# Exploring a minibinder interface on a death-on-curing toxin

The target is a type II toxin-antitoxin system death-on-curing family toxin from Pseudalkalibacillus caeni.

Target sequence: MSGFDGLERFPAIEQKAAVYHYHLAGGHCFKDGNKRTSYLAAFVFLDLNGYDLVVDDEVFTWTSALANDKTRPPFEEAVKWIKKYMCKRR

Starting minibinder: QPPPLEDQSFDSLASLFWDALRGGGTRAGRAKKARKARTAFRAIKKNPKARRAIIKILERFSKIL

Folding the sequences together gives this model.
């Protein structure tokens, strides 16, 4: 058993990272820090898989949009965002 | 003081990354803080117990997604 059950239905690495970012930011799993935790989880997941996530201050605005019920983009846009900023490590 | 706290360590690291992005000041100053956050993460990852704890935290998060 893999132990990462919520990720099994998402085959691409950028999709798996986006699952962390999208669903933790938009969820209310924590009283505080959902946005910062969502970003770090995606960052750490990519790092463990040999990728860097290299962002600028845009990540704050973007993550806030993921968390906002009125403006929340579709999941596929979160995948594209991750793919835009991910870099393979040698 | 009681040492909880893989979850607190994860949140503390998340705050460090996040504060670097929200900080006032110059673009160069924010970039410097971001580099410090990445360096802190790399140092934590070198400890095998800390690395395993981080993996378990991600695994736990995946079950609530």

Every structure and binding effect described here is computed, not measured.

## Contacts across the binder's three helices

Problem: In helix 1, binder F10 rests against target T37, L40, A41 and V44. What does F10→L do in round 1?

Solution: It is predicted to be harmful. Leucine only grazes target F30, T37 and L40, probably because it fills less of this mostly nonpolar patch than the ring does. The starting design remains the parent, the best design so far.

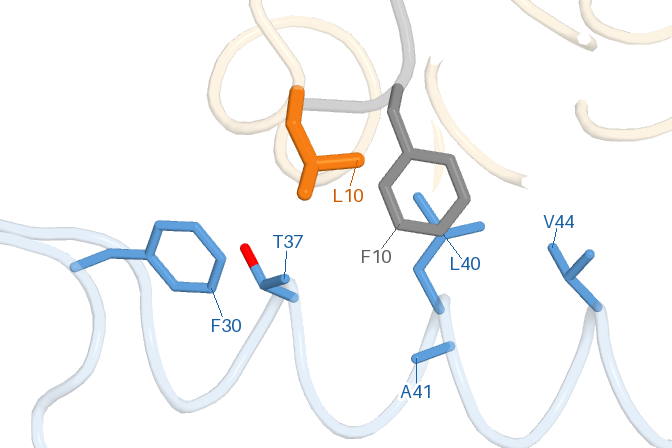
F10→L beside target T37, L40, A41 and V44, with the old side chain gray, the new one orange and target residues blue. Only one of the repeated predictions is pictured each time, with dashes for its possible hydrogen bonds; the description keeps to bonds found in a majority of the models.

Problem: Round 2 tries R30→G in helix 2, removing the binder's salt bridge to target D57. Does that matter?

Solution: Predicted affinity is about the same, and the parent stays. Glycine makes no lasting target contact, so the bridge seems to add little, as is common when water competes for charged groups.

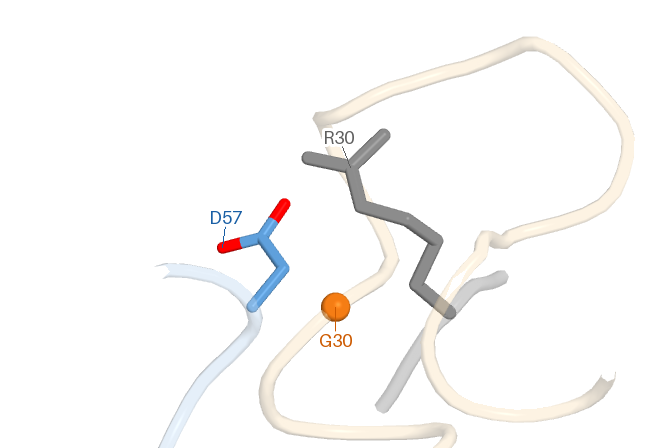
R30→G near target D57.

Problem: Binder R22, in a loop, touches target F60, while binder F61, in helix 3, meets target Y20, L24, F30, T37 and A41. How does R22→Q + F61→R fare in round 3?

Solution: Predicted affinity is far lower, and the pair is dropped. The complex cannot be modelled reliably, so the new contacts are unknown. Placing a charge in the largely hydrophobic site around binder position 61 is a plausible cause, but neither substitution is tested alone.

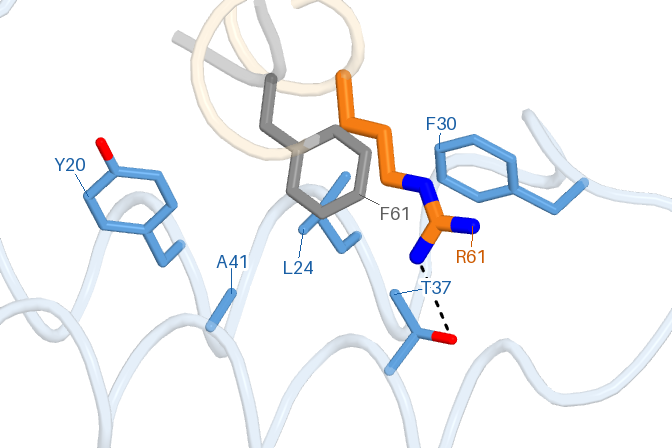
F61→R with target Y20, L24, F30, T37 and A41.

Problem: In helix 2, binder F41 lies against target F43, V44 and D47. What happens with F41→V in round 4?

Solution: This is predicted to be helpful, and it becomes the parent. Valine keeps target F43 and V44 but leaves D47, and the binder shifts. Binder L21 now reaches target Y39, binder I44 meets target L40, and binder K33 pairs with target D57, although binder D11 loses its bridge to target R36. The smaller side chain may let the helices settle more comfortably.

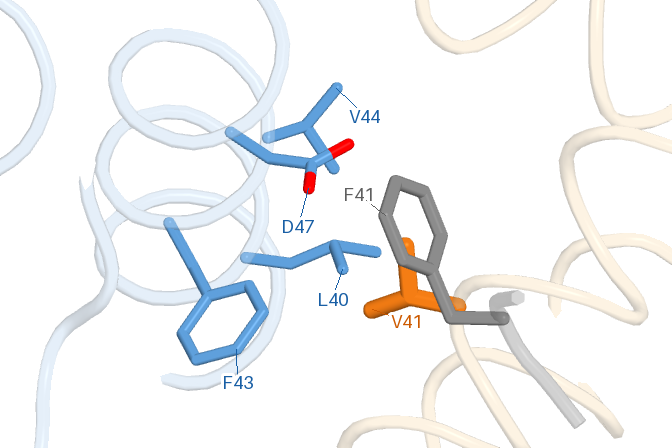
F41→V beside target L40, F43, V44 and D47.

## Helix 3 beside target Y20

Problem: Binder L58 contacts target Y20 and A41, and its backbone hydrogen-bonds to Y20. What follows from L58→I in round 5?

Solution: The swap is predicted to be very harmful and is discarded. Isoleucine still touches target Y20, but loses A41 and the hydrogen bond. It is the same size as leucine, so its branching next to the backbone is the likely difficulty.

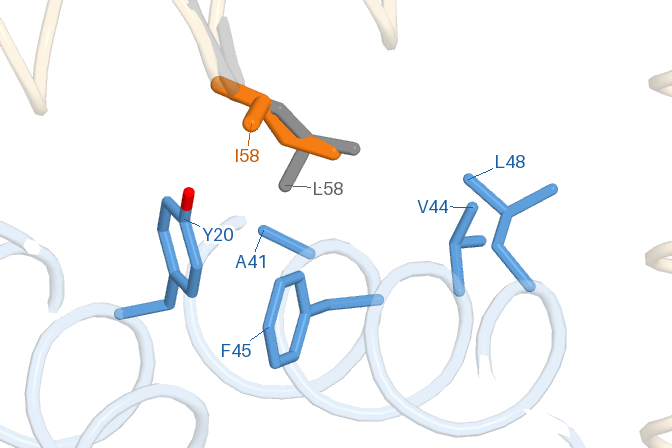
L58→I among target Y20, A41, V44, F45 and L48.

Problem: Round 6 changes the same leucine, still against target Y20 and A41. What about L58→F?

Solution: It is predicted to be harmless, though no improvement, so leucine stays. Phenylalanine also lacks the hydrogen bond, but covers target Y20, A41, V44 and F45, which may compensate. Both tolerated residues branch farther from the backbone than isoleucine and reach target A41.

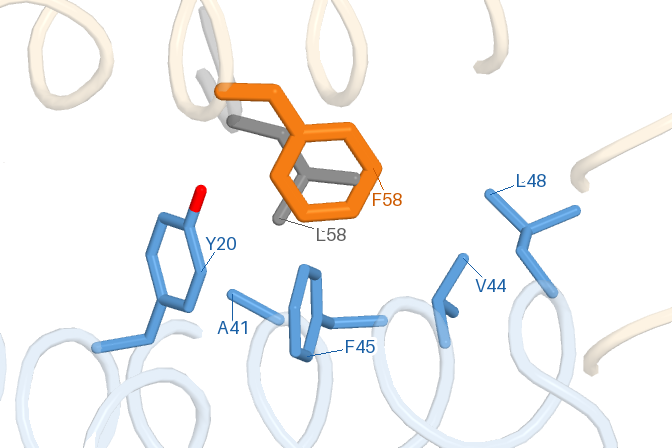
L58→F among target Y20, A41, V44, F45 and L48.

## Helix 1 and the loop after it

Problem: Binder L21, in helix 1, nestles against target Y39, V59 and F60. What is the effect of L21→F in round 7?

Solution: Predicted affinity falls sharply, and the parent is kept. The ring retains only target F60, and binder W18 also loses target Y39. A larger, stiffer side chain apparently fits poorly and disturbs its neighbor.

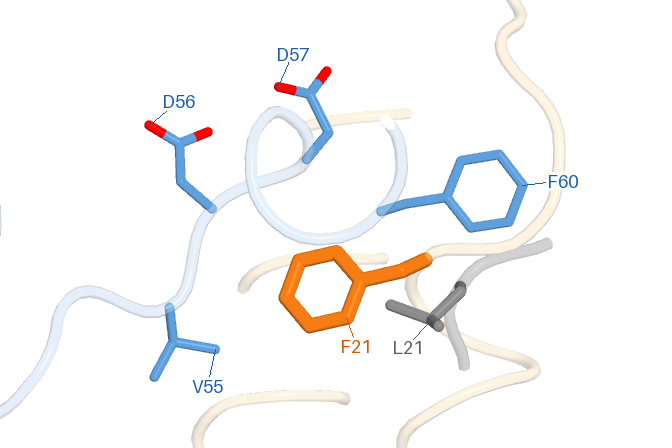
L21→F near target V55, D56, D57 and F60, with the old binder laid onto the new pose.

Problem: One turn earlier, binder F17 spans target Y39, L40 and F43. Where does F17→V lead in round 8?

Solution: It leads to much lower predicted affinity and is not kept. Valine reaches only target Y39, and binder I44 also loses target L40. This hydrophobic patch probably needs the ring's length and breadth.

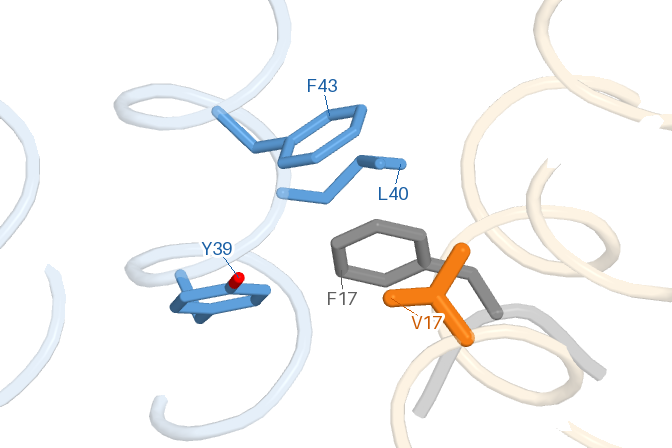
F17→V facing target Y39, L40 and F43.

Problem: Binder G25 sits in the loop with no consistent target contact. What does G25→N change in round 9?

Solution: Predicted affinity is higher, making this the new parent. Asparagine rests on target D56 and hydrogen-bonds to both the backbone and side chain of target D57, while binder K33 loses its bridge to D57. A short amide that donates hydrogen bonds seems well matched to this acidic loop.

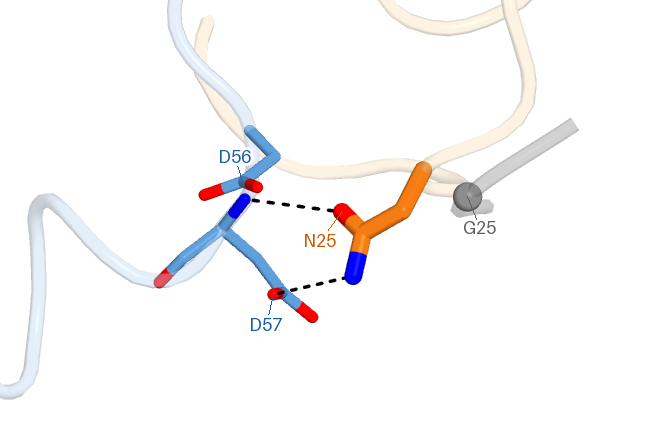
G25→N beside target D56 and D57.

## Helices 2 and 3 and the nearby loop

Problem: In helix 3, binder I54 contacts target L40, A41 and V44. How does I54→F do in round 10?

Solution: It is predicted to be strongly harmful, so isoleucine remains. The ring keeps target A41 and V44 but trades L40 for L48. Hydrogen bonds from binder N25 to target D57 and from binder L58 to target Y20 disappear, suggesting that the extra bulk unseats other contacts.

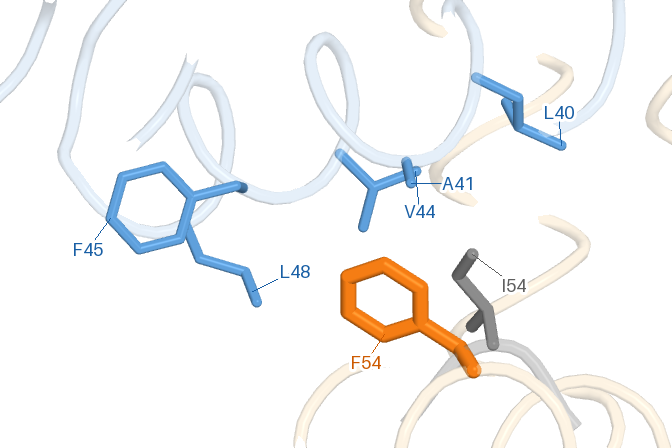
I54→F among target L40, A41, V44, F45 and L48.

Problem: Binder R38, in helix 2, leans on target F43. What comes of R38→I in round 11?

Solution: Predicted affinity is much lower, and the substitution is set aside. Isoleucine touches target V55 instead, and the binder moves, costing binder L21 its contact with target F60 and binder N25 its hydrogen bond to the target D57 backbone. Arginine's long, flexible chain may help hold the orientation.

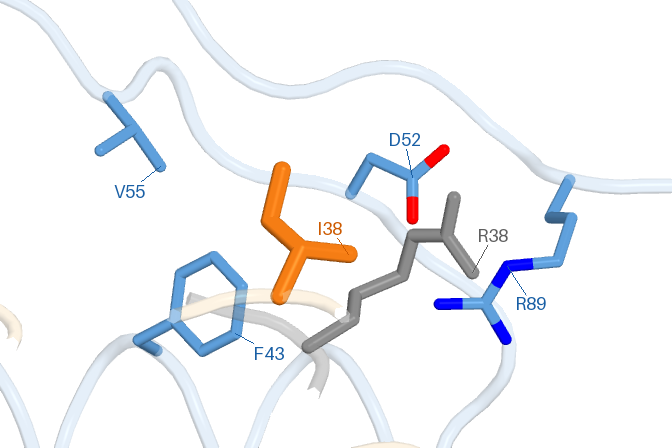
R38→I near target F43, D52, V55 and R89.

Problem: Neither binder T26, in the loop, nor binder I64, at the end of helix 3, touches the parent's target consistently. What does T26→S + I64→L bring in round 12?

Solution: The pair is predicted to be helpful and is carried forward. Serine still makes no regular contact, whereas leucine meets target V19 and H23. Binder F61 also gains target C29, and binder L65 gains target K16. Better packing at the helix end could explain the gain, but the two substitutions are not separated.

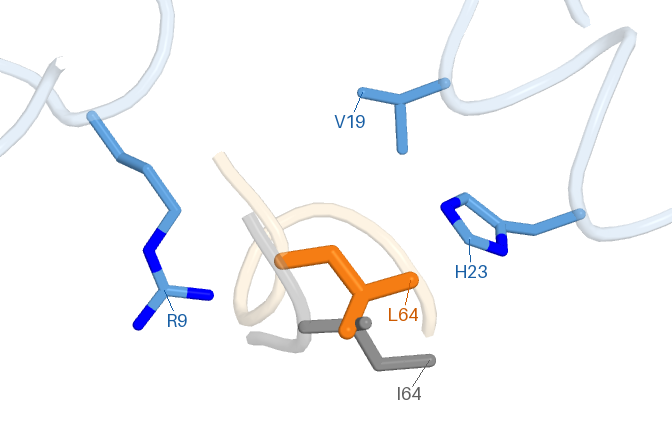
I64→L beside target R9, V19 and H23.

Problem: Binder R22 lies on target F60, and binder K33, in helix 2, just brushes target V55, D56 and D57. How is R22→H + K33→S received in round 13?

Solution: Together they are predicted to be very harmful, leaving the parent in place. Histidine keeps target F60, serine has no stable contact, and binder N25 loses a hydrogen bond to target D57. Removing two positive charges may weaken attraction to the acidic loop, although neither substitution can be singled out.

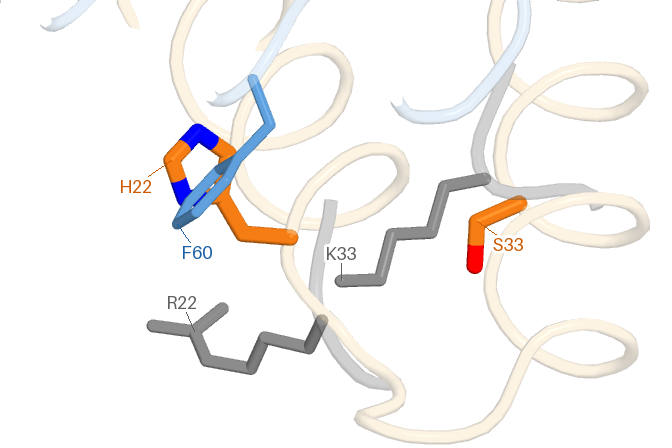
R22→H + K33→S with target F60, the old binder laid onto the new pose.

## Helix 3 along target L40 and A41

Problem: In the current parent, binder I54 still contacts target L40, A41 and V44. What does I54→F do in this setting, in round 14?

Solution: Predicted affinity is again far lower, and the ring is rejected. It touches only target A41 and V44, while binder L58 loses target A41 and its hydrogen bond to Y20. The repeated loss of target L40 points to a poor local fit.

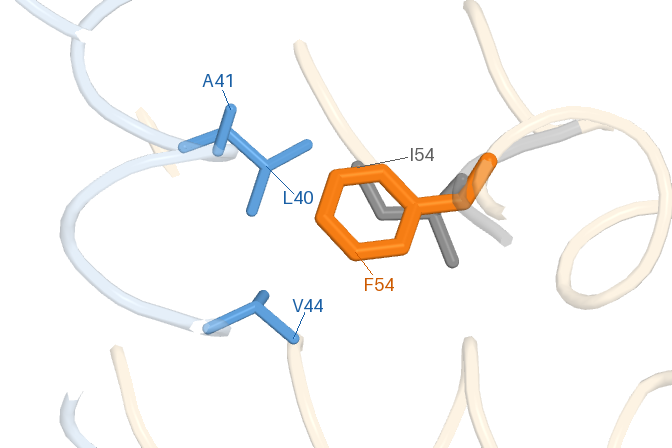
I54→F against target L40, A41 and V44.

Problem: Binder I57, in helix 3, sits against target F30. What results from I57→V in round 15?

Solution: The substitution is predicted to do considerable harm and is not adopted. Valine loses target F30 and merely skims L24, T37 and A41, while binder L64 lets go of target V19 and H23. Even one carbon less may change how the helix seats.

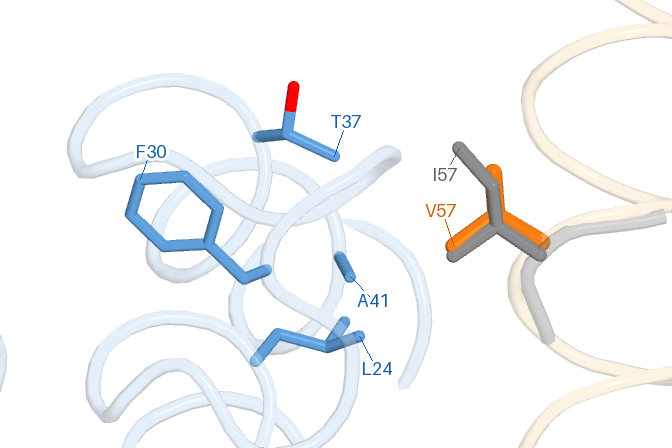
I57→V near target L24, F30, T37 and A41.

Problem: Round 16 tries I54→E at the binder position facing target L40, A41 and V44. What is the outcome?

Solution: Predicted affinity drops steeply, so the parent stands. Glutamate keeps only target V44, and a carboxylate is probably costly on this nonpolar surface. Like phenylalanine, it misses target L40, suggesting that both shape and hydrophobicity matter here.

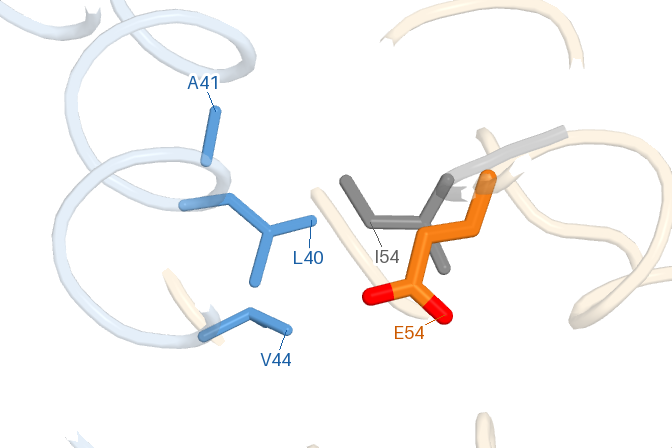
I54→E against target L40, A41 and V44.

## What the predictions favor

The best design comes from round 12 and carries G25→N + T26→S + F41→V + I64→L. Its complex is modelled confidently, with predicted affinity far higher than at the start.

Final minibinder: QPPPLEDQSFDSLASLFWDALRGGNSRAGRAKKARKARTAVRAIKKNPKARRAIIKILERFSKLL

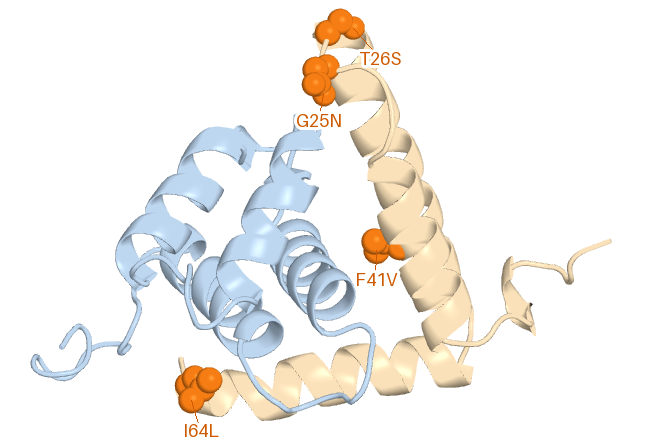
The final complex, with the target pale blue, the binder pale orange and side chains that differ from the start as orange spheres.

The predictions favor closely fitted hydrophobic side chains along the target's Y39 to V44 stretch. On the binder, that means phenylalanine at 10 and 17, leucine at 21, a compact valine at 41 and isoleucine at 54. Binder helix 3 extends the surface with I57 on target F30 and leucine or phenylalanine at 58 on target Y20 and A41. Binder F61 and L64 also pack well, though they are only tested in paired substitutions.

Among polar binder residues, the predictions favor N25 for hydrogen bonding to target D57, and R38, which in the final model rests on target F43 and forms a salt bridge with D52. Binder R30 appears dispensable in the starting design.

On the binder, they argue against shrinking 10, 17 or 57, placing rings at 21 or 54, using isoleucine at 38 or 58, and putting charge into the hydrophobic patch at 54 or possibly 61.